# Changing a minibinder against a cyanobacterial nucleoside phosphorylase domain

The target is a nucleoside phosphorylase domain-containing protein from Cyanophyceae.

Target sequence: MTPCLVLVPQGAEYQAVQRGLKSSKEVMIPIRAGAAAVTTPGLIEALRESPAMVLILGVCGGLRPNDRVGEVVVYTTCQDEAGQMYSLDQRLFGKLEPSWRRVKGITTAKILSKAQKKQALAARWGVEVVDMEGVPLLRALAGIPVVMVRVISDGGDRDLPDLSQAYDSQGSLRPGALATAMLRNPLGAAHLIQGSLKALKVLAEIAPEILQQLTR

Starting binder sequence: SPPISEETISRLADAADELEEYLDPFRKSLGDDDDDDDDEELEEELEAKEEALGILREKIEQYRAANQ

Computed backbone of the complex, before any changes:
Amino acid sequence: MTPCLVLVPQGAEYQAVQRGLKSSKEVMIPIRAGAAAVTTPGLIEALRESPAMVLILGVCGGLRPNDRVGEVVVYTTCQDEAGQMYSLDQRLFGKLEPSWRRVKGITTAKILSKAQKKQALAARWGVEVVDMEGVPLLRALAGIPVVMVRVISDGGDRDLPDLSQAYDSQGSLRPGALATAMLRNPLGAAHLIQGSLKALKVLAEIAPEILQQLTR
Amino acid sequence: SPPISEETISRLADAADELEEYLDPFRKSLGDDDDDDDDEELEEELEAKEEALGILREKIEQYRAANQ
Repeated sequence: MTPCLVLVPQGAEYQAVQRGLKSSKEVMIPIRAGAAAVTTPGLIEALRESPAMVLILGVCGGLRPNDRVGEVVVYTTCQDEAGQMYSLDQRLFGKLEPSWRRVKGITTAKILSKAQKKQALAARWGVEVVDMEGVPLLRALAGIPVVMVRVISDGGDRDLPDLSQAYDSQGSLRPGALATAMLRNPLGAAHLIQGSLKALKVLAEIAPEILQQLTR
Repeated sequence: SPPISEETISRLADAADELEEYLDPFRKSLGDDDDDDDDEELEEELEAKEEALGILREKIEQYRAANQ
């Protein structure tokens, strides 16, 4: 029986967790971006082993003006853009460091680049952080205890570059369009890069702590 | 379009340098003769990011030259 299945968005987030855990015994799966997360190779097979819990790790965006880059957040709920809400397992997240902020999350299909839109979303639903794959995963994990911890990579009062042209319909990066988008908002681009790197460093540092706390 | 301040351009250039340093260990680890198919997706992603950084640096230099 698998005691804990660890799911992390593929790419930099997965690499950061992998570095933090080093030679962990845990089964880790790099999940695909966005709604495609549920199509991740090996996920269904891992779920057939009836894991005792699932840990989702990654980064997220803040939706409030005073959110701090690098802040560790523990999800209590996550909802979709239609308002359908999914609860995380309180017995699991109750074991985690009490100073880590507990939050209501929302999953969106697109990156939120404008501070005004981030704050409007928070005002409409009372949500505090945004991610791009939480709800699809929680829907697929129904009936399994799930805990989700993320690190804030950008605050709710910060405009980011409009990255809508930087990725194609398959999610592949378009280098020229990305560079152009960054120069259209160079301060926002600098903040995005620096905030993401800071969040990834924190993510690597907390990953082993989370597993230790959950297995106590 | 309003001009970009040198302070802002320098901050973006520094962030790009930080990102390149972060990516460098991953690039070196993929340079080995490992035939694992999982590395193809990671290698393509790293190449696209490195290409974006190169384009960005070129555009920054062009912008600075045009504003001297």

All structures here are computed, and every effect on binding is a prediction rather than a measurement.

## T8I, A16V and F26R

Together, T8I, A16V and F26R are predicted to impair binding. The binder docks differently: T8, in its first helix, lies against target P186 and L187, whereas I8 meets target L173 and L178. Binder V16 only grazes target L183, and R26 loses the phenylalanine's packing against target Q15 and R19. The starting design remains the incumbent.

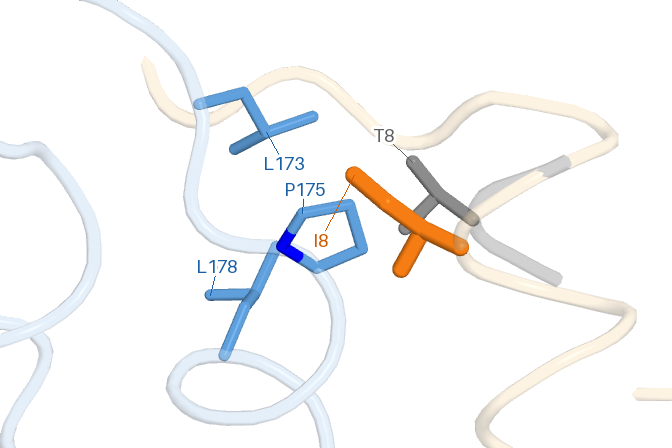
T8I near target L173, P175 and L178, with the old binder laid onto the new pose (old side chain gray, new orange, target residues blue). Only one of the repeated predictions is pictured each time, with dashes for its possible hydrogen bonds; some don't hold up in repeat predictions, and the text doesn't count them.

## L12Y, E18S, A48V and L56G

This variant brings a large predicted loss and is discarded. It has no reliable docked structure, so only the old contacts offer clues. Binder L12 rests on target P186 and A189, where tyrosine may be too bulky, while glycine at 56 removes the side chain covering target M182 and L183 and may destabilize the second helix.

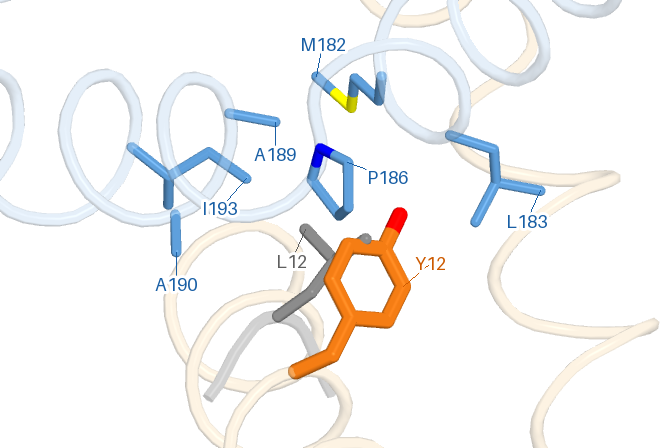
L12Y laid onto the earlier pose, near target M182, P186, A189 and I193.

## F26R, L30T and L56V

With F26R, L30T and L56V, the modelled interaction gets weaker, so the incumbent stays. Binder V56 keeps the leucine's contacts with target M182 and L183 and adds A179, while binder position 30 makes no steady contact either way. R26 again gives up target Q15 and R19, making the lost aromatic ring a plausible cause.

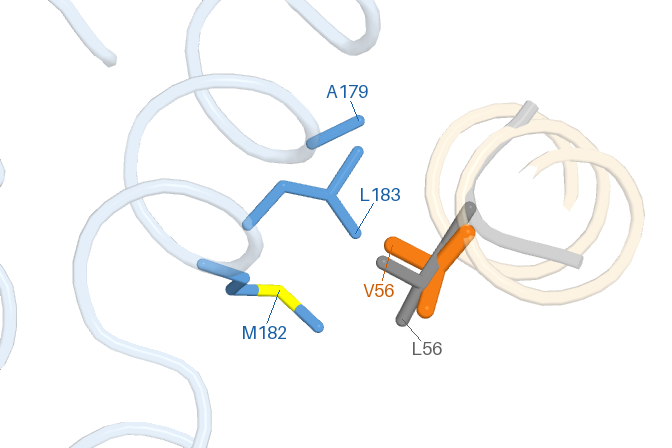
L56V beside target A179, M182 and L183.

## I4E, T8I, A16V and D38I

These changes yield a predicted gain, and the variant becomes the incumbent. Binder I8 keeps the threonine's place on target P186 and L187, a nonpolar patch that should suit isoleucine. Binder E4 lets go of target P186, and V16 makes no steady contact.

In the binder's second helix, I38 reaches target P30, which the aspartate did not. Nearby, binder E41 forms a salt bridge with target R32, and binder L42 meets target Q10. No single change can be given the credit.

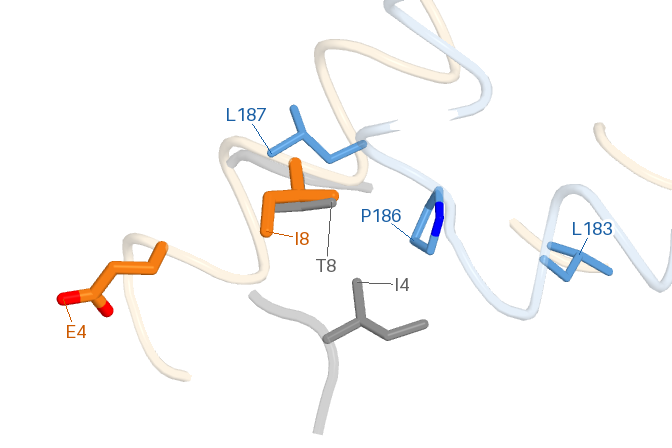
T8I and I4E near target L183, P186 and L187.

## S29E

S29E is predicted to be harmless but brings no gain, and it is not kept. Neither serine nor glutamate at this position in the binder's first helix engages the target steadily.

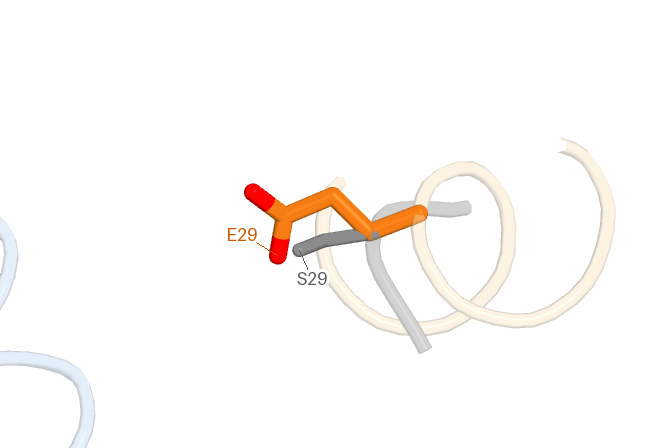
S29E, with no target residue close enough to be drawn.

## L12M, L42F, A52V and L56M

This variant is less likely to bind, by the model, and is set aside. Binder M12 trades target A189 for L183, F42 moves from target Q10 to Q15, and V52 adds target A179. Binder M56 holds target M182 but loses A179 and L183, and binder L19 slips off target I193. All the replacements are hydrophobic, which suggests that shape matters as well as nonpolar character.

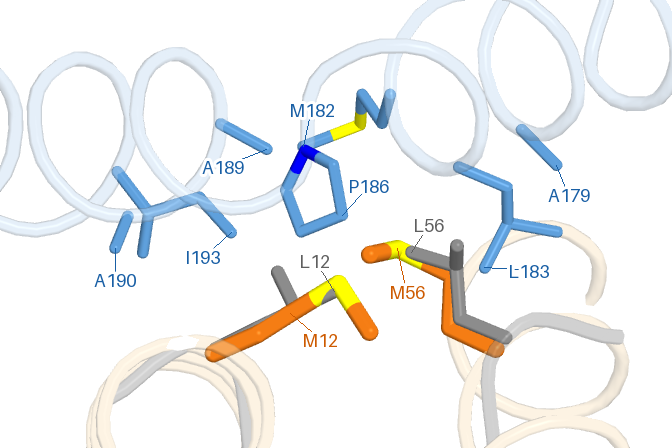
L12M and L56M near target A179, M182, L183 and P186.

## I55P

On its own, I55P is predicted to be harmful and is dropped. Binder P55 still touches target A179, but binder L12 loses target P186 and A189, and the salt bridge to target R32 disappears despite new contacts elsewhere. Proline lacks the backbone hydrogen needed for helical hydrogen bonding, so it probably distorts the second helix and shifts the interface.

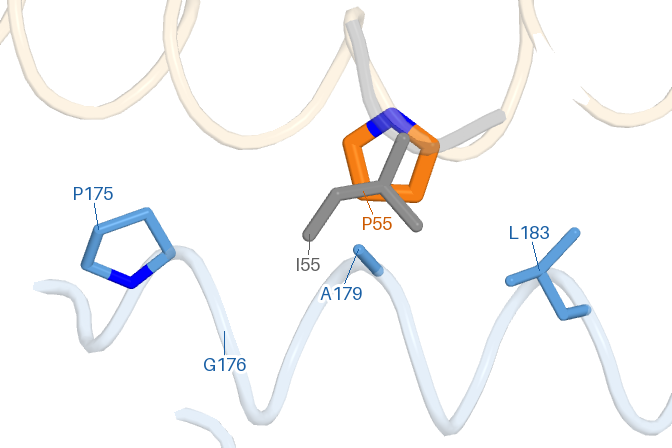
I55P near target P175, G176, A179 and L183.

## A15Y, L19K and A48V

The modelled interaction gets much weaker with these changes, leaving the incumbent in place and no dependable pose to inspect. Binder A15 normally fits against target A190, I193 and Q194, probably with little room for tyrosine. Lysine at 19 would bring a charge against hydrophobic target I193 and L197. The part played by A48V, beside target L173 and P175, cannot be separated.

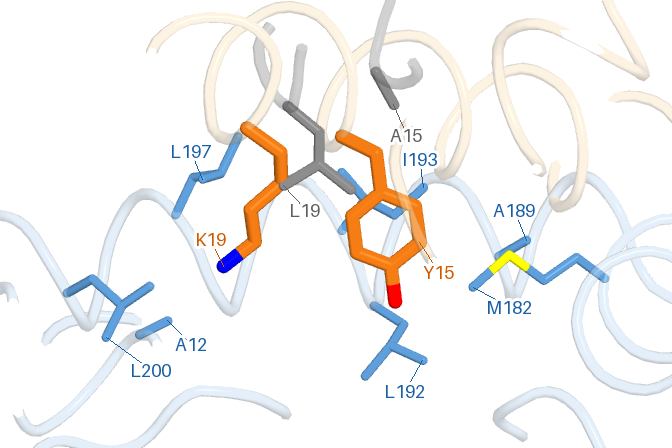
A15Y and L19K laid onto the earlier pose, near target A189, I193, L197 and L200.

## F26S, A48M, K49F and E51W

This combination is predicted to impair binding severely and is not carried forward. No binding mode emerges with confidence. Serine removes the binder ring that meets target Q15, while the other changes rebuild the binder surface facing target L173 and P175. Their combined bulk may be more than that region accepts.

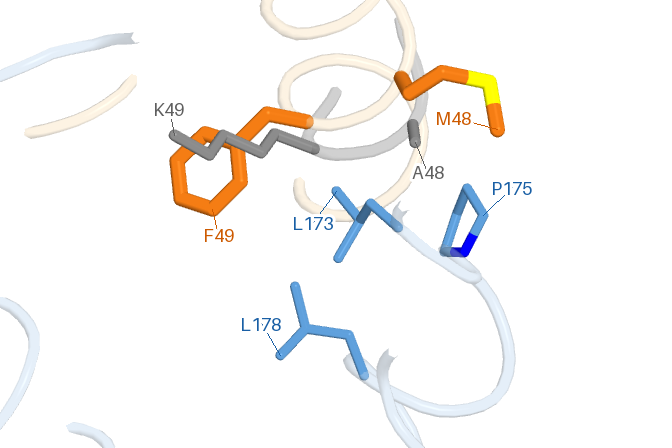
A48M and K49F near target L173, P175 and L178.

## I38M

I38M leaves predicted binding about the same, so isoleucine stays. Binder I38 rests on target P30, whereas the more flexible methionine only brushes it and target Q10, R32, T40 and P41. The exact fit here appears to matter little.

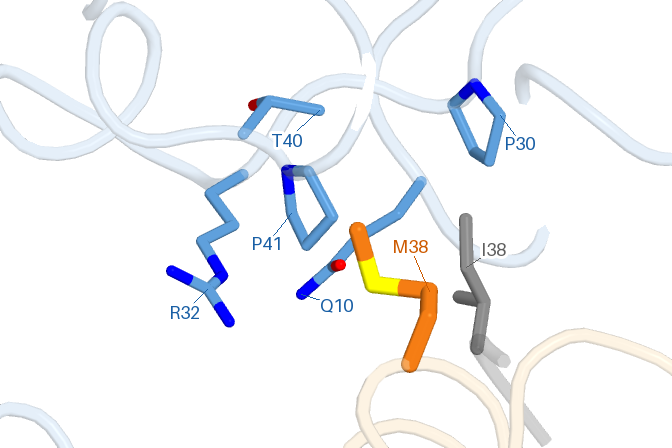
I38M among target Q10, P30, R32, T40 and P41.

## L56V

Alone, L56V is predicted to improve binding, and this variant becomes the incumbent. Binder V56 touches the same target residues as leucine, A179, M182 and L183, while binder I38 leaves target P30. The contacts do not explain the gain, though a shorter side chain may let the helices seat more comfortably. The earlier loss with L56V now points toward its companions, F26R and L30T.

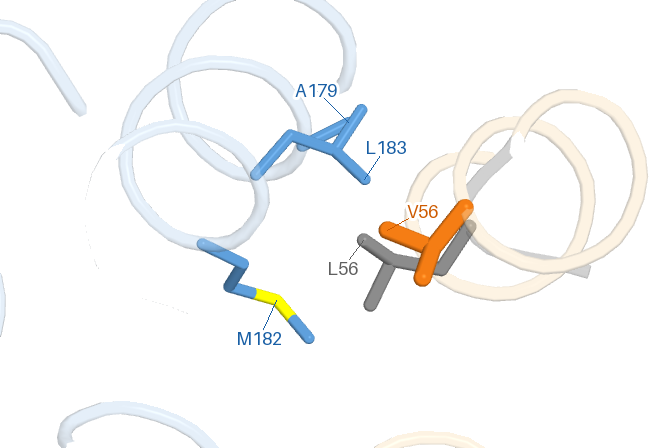
L56V against target A179, M182 and L183.

## A15S, F26H and A52M

A predicted loss follows from these changes, and the incumbent stands. Binder S15 gains a hydrogen bond to target Q194, H26 gains one to target R19, and M52 extends to target A179 and M182. However, binder L19 loses target L197 and binder V56 loses target M182. The new contacts may come at the expense of more useful hydrophobic packing.

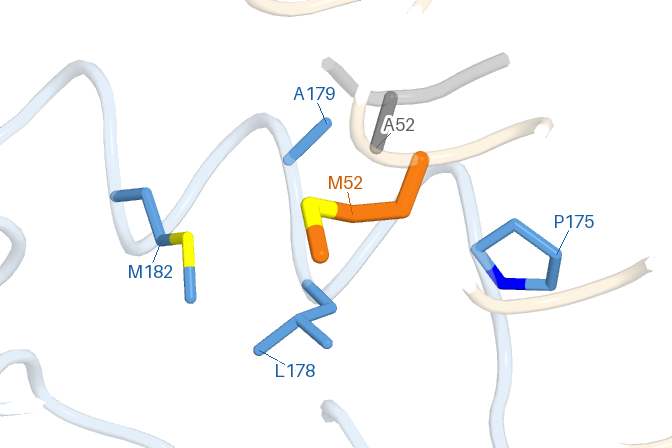
A52M beside target P175, L178, A179 and M182.

## L12Y, E18F, E51S and K59E

By the model, this variant is far less likely to bind, and it is discarded. Its placement is uncertain, but the changes alter binder residues that meet target P186, L197, P175 and L183, respectively. Both variants containing Y12 fare very poorly, consistent with crowding, although neither isolates the tyrosine.

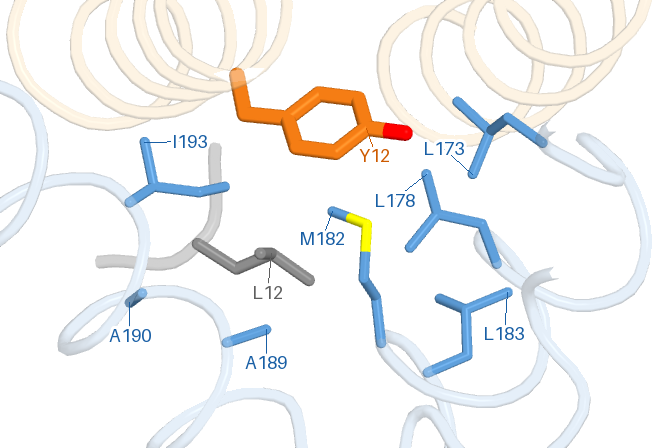
L12Y laid onto the earlier pose, near target L178, M182, A189 and I193.

## A48L

A48L makes little difference to predicted binding and is not adopted. Leucine meets target L173 and P175 just as alanine does, and binder I38 regains target P30. Position 48 thus appears to tolerate a larger side chain, so bulk there alone is an unlikely explanation for the earlier losses.

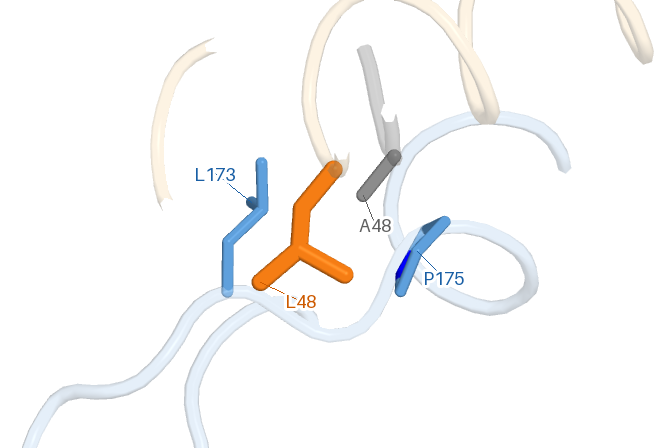
A48L beside target L173 and P175.

## R11L, P25A and S29E

Together these changes are predicted to be helpful, and the variant becomes the incumbent. Binder L11, like the arginine, only skims target L187, A190 and Q194. Binder A25 makes no steady contact, but E29 now forms a salt bridge with target R19, which S29E alone did not. Removing the proline may regularize the first helix and position the glutamate, though the contributions are not separated.

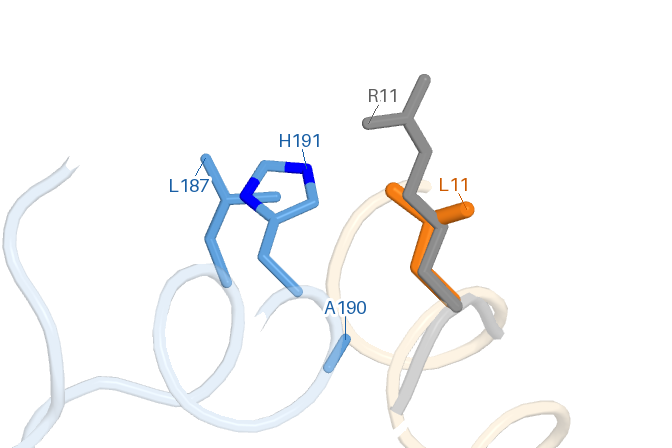
R11L near target L187, A190 and H191.

## The resulting design

The best design overall carries I4E, T8I, R11L, A16V, P25A, S29E, D38I and L56V. It shows a large predicted gain over the start, with a confidently modelled interface.

Final binder sequence: SPPESEEIISLLADAVDELEEYLDAFRKELGDDDDDDIDEELEEELEAKEEALGIVREKIEQYRAANQ

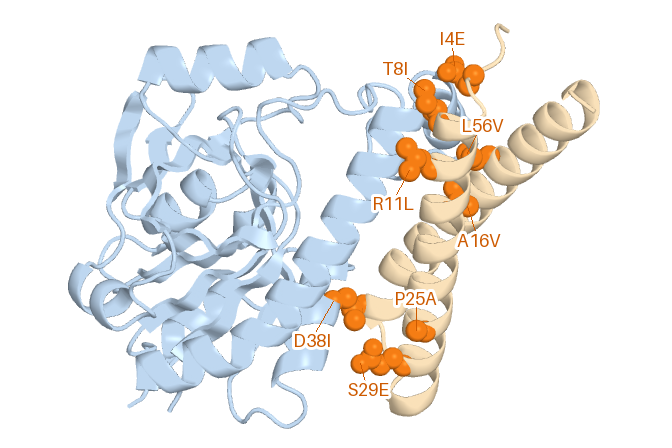
The final complex, with the target pale blue, the binder pale orange and side chains that differ from the start as orange spheres.

## What this target wants from a binder

The predictions favor two intact helices covering the largely hydrophobic target surface from L173 to L197. On the binder's first helix, aliphatic I8 and L12 meet target P186, small A15 fits against target A190 and I193, and L19 and Y22 cover target L197. Farther along, the favored design keeps aromatic F26 against target Q15 and places acidic E29 beside target R19.

On the binder's second helix, the predictions favor compact nonpolar residues: A52, I55 and V56 cover target P175, L178, A179, M182 and L183. Valine at 56 is the only gain traced to a single change. Position 48 accepts alanine or leucine, and binder K49, E51 and K59 add packing, probably through the nonpolar parts of their side chains.

The clearest thing to avoid is proline at binder position 55. Evidence from combined changes also argues against tyrosine at 12 or 15, lysine at 19, glycine at 56 and replacing F26. Extra bulk or new hydrogen bonds bring no assured predicted benefit when existing packing is lost.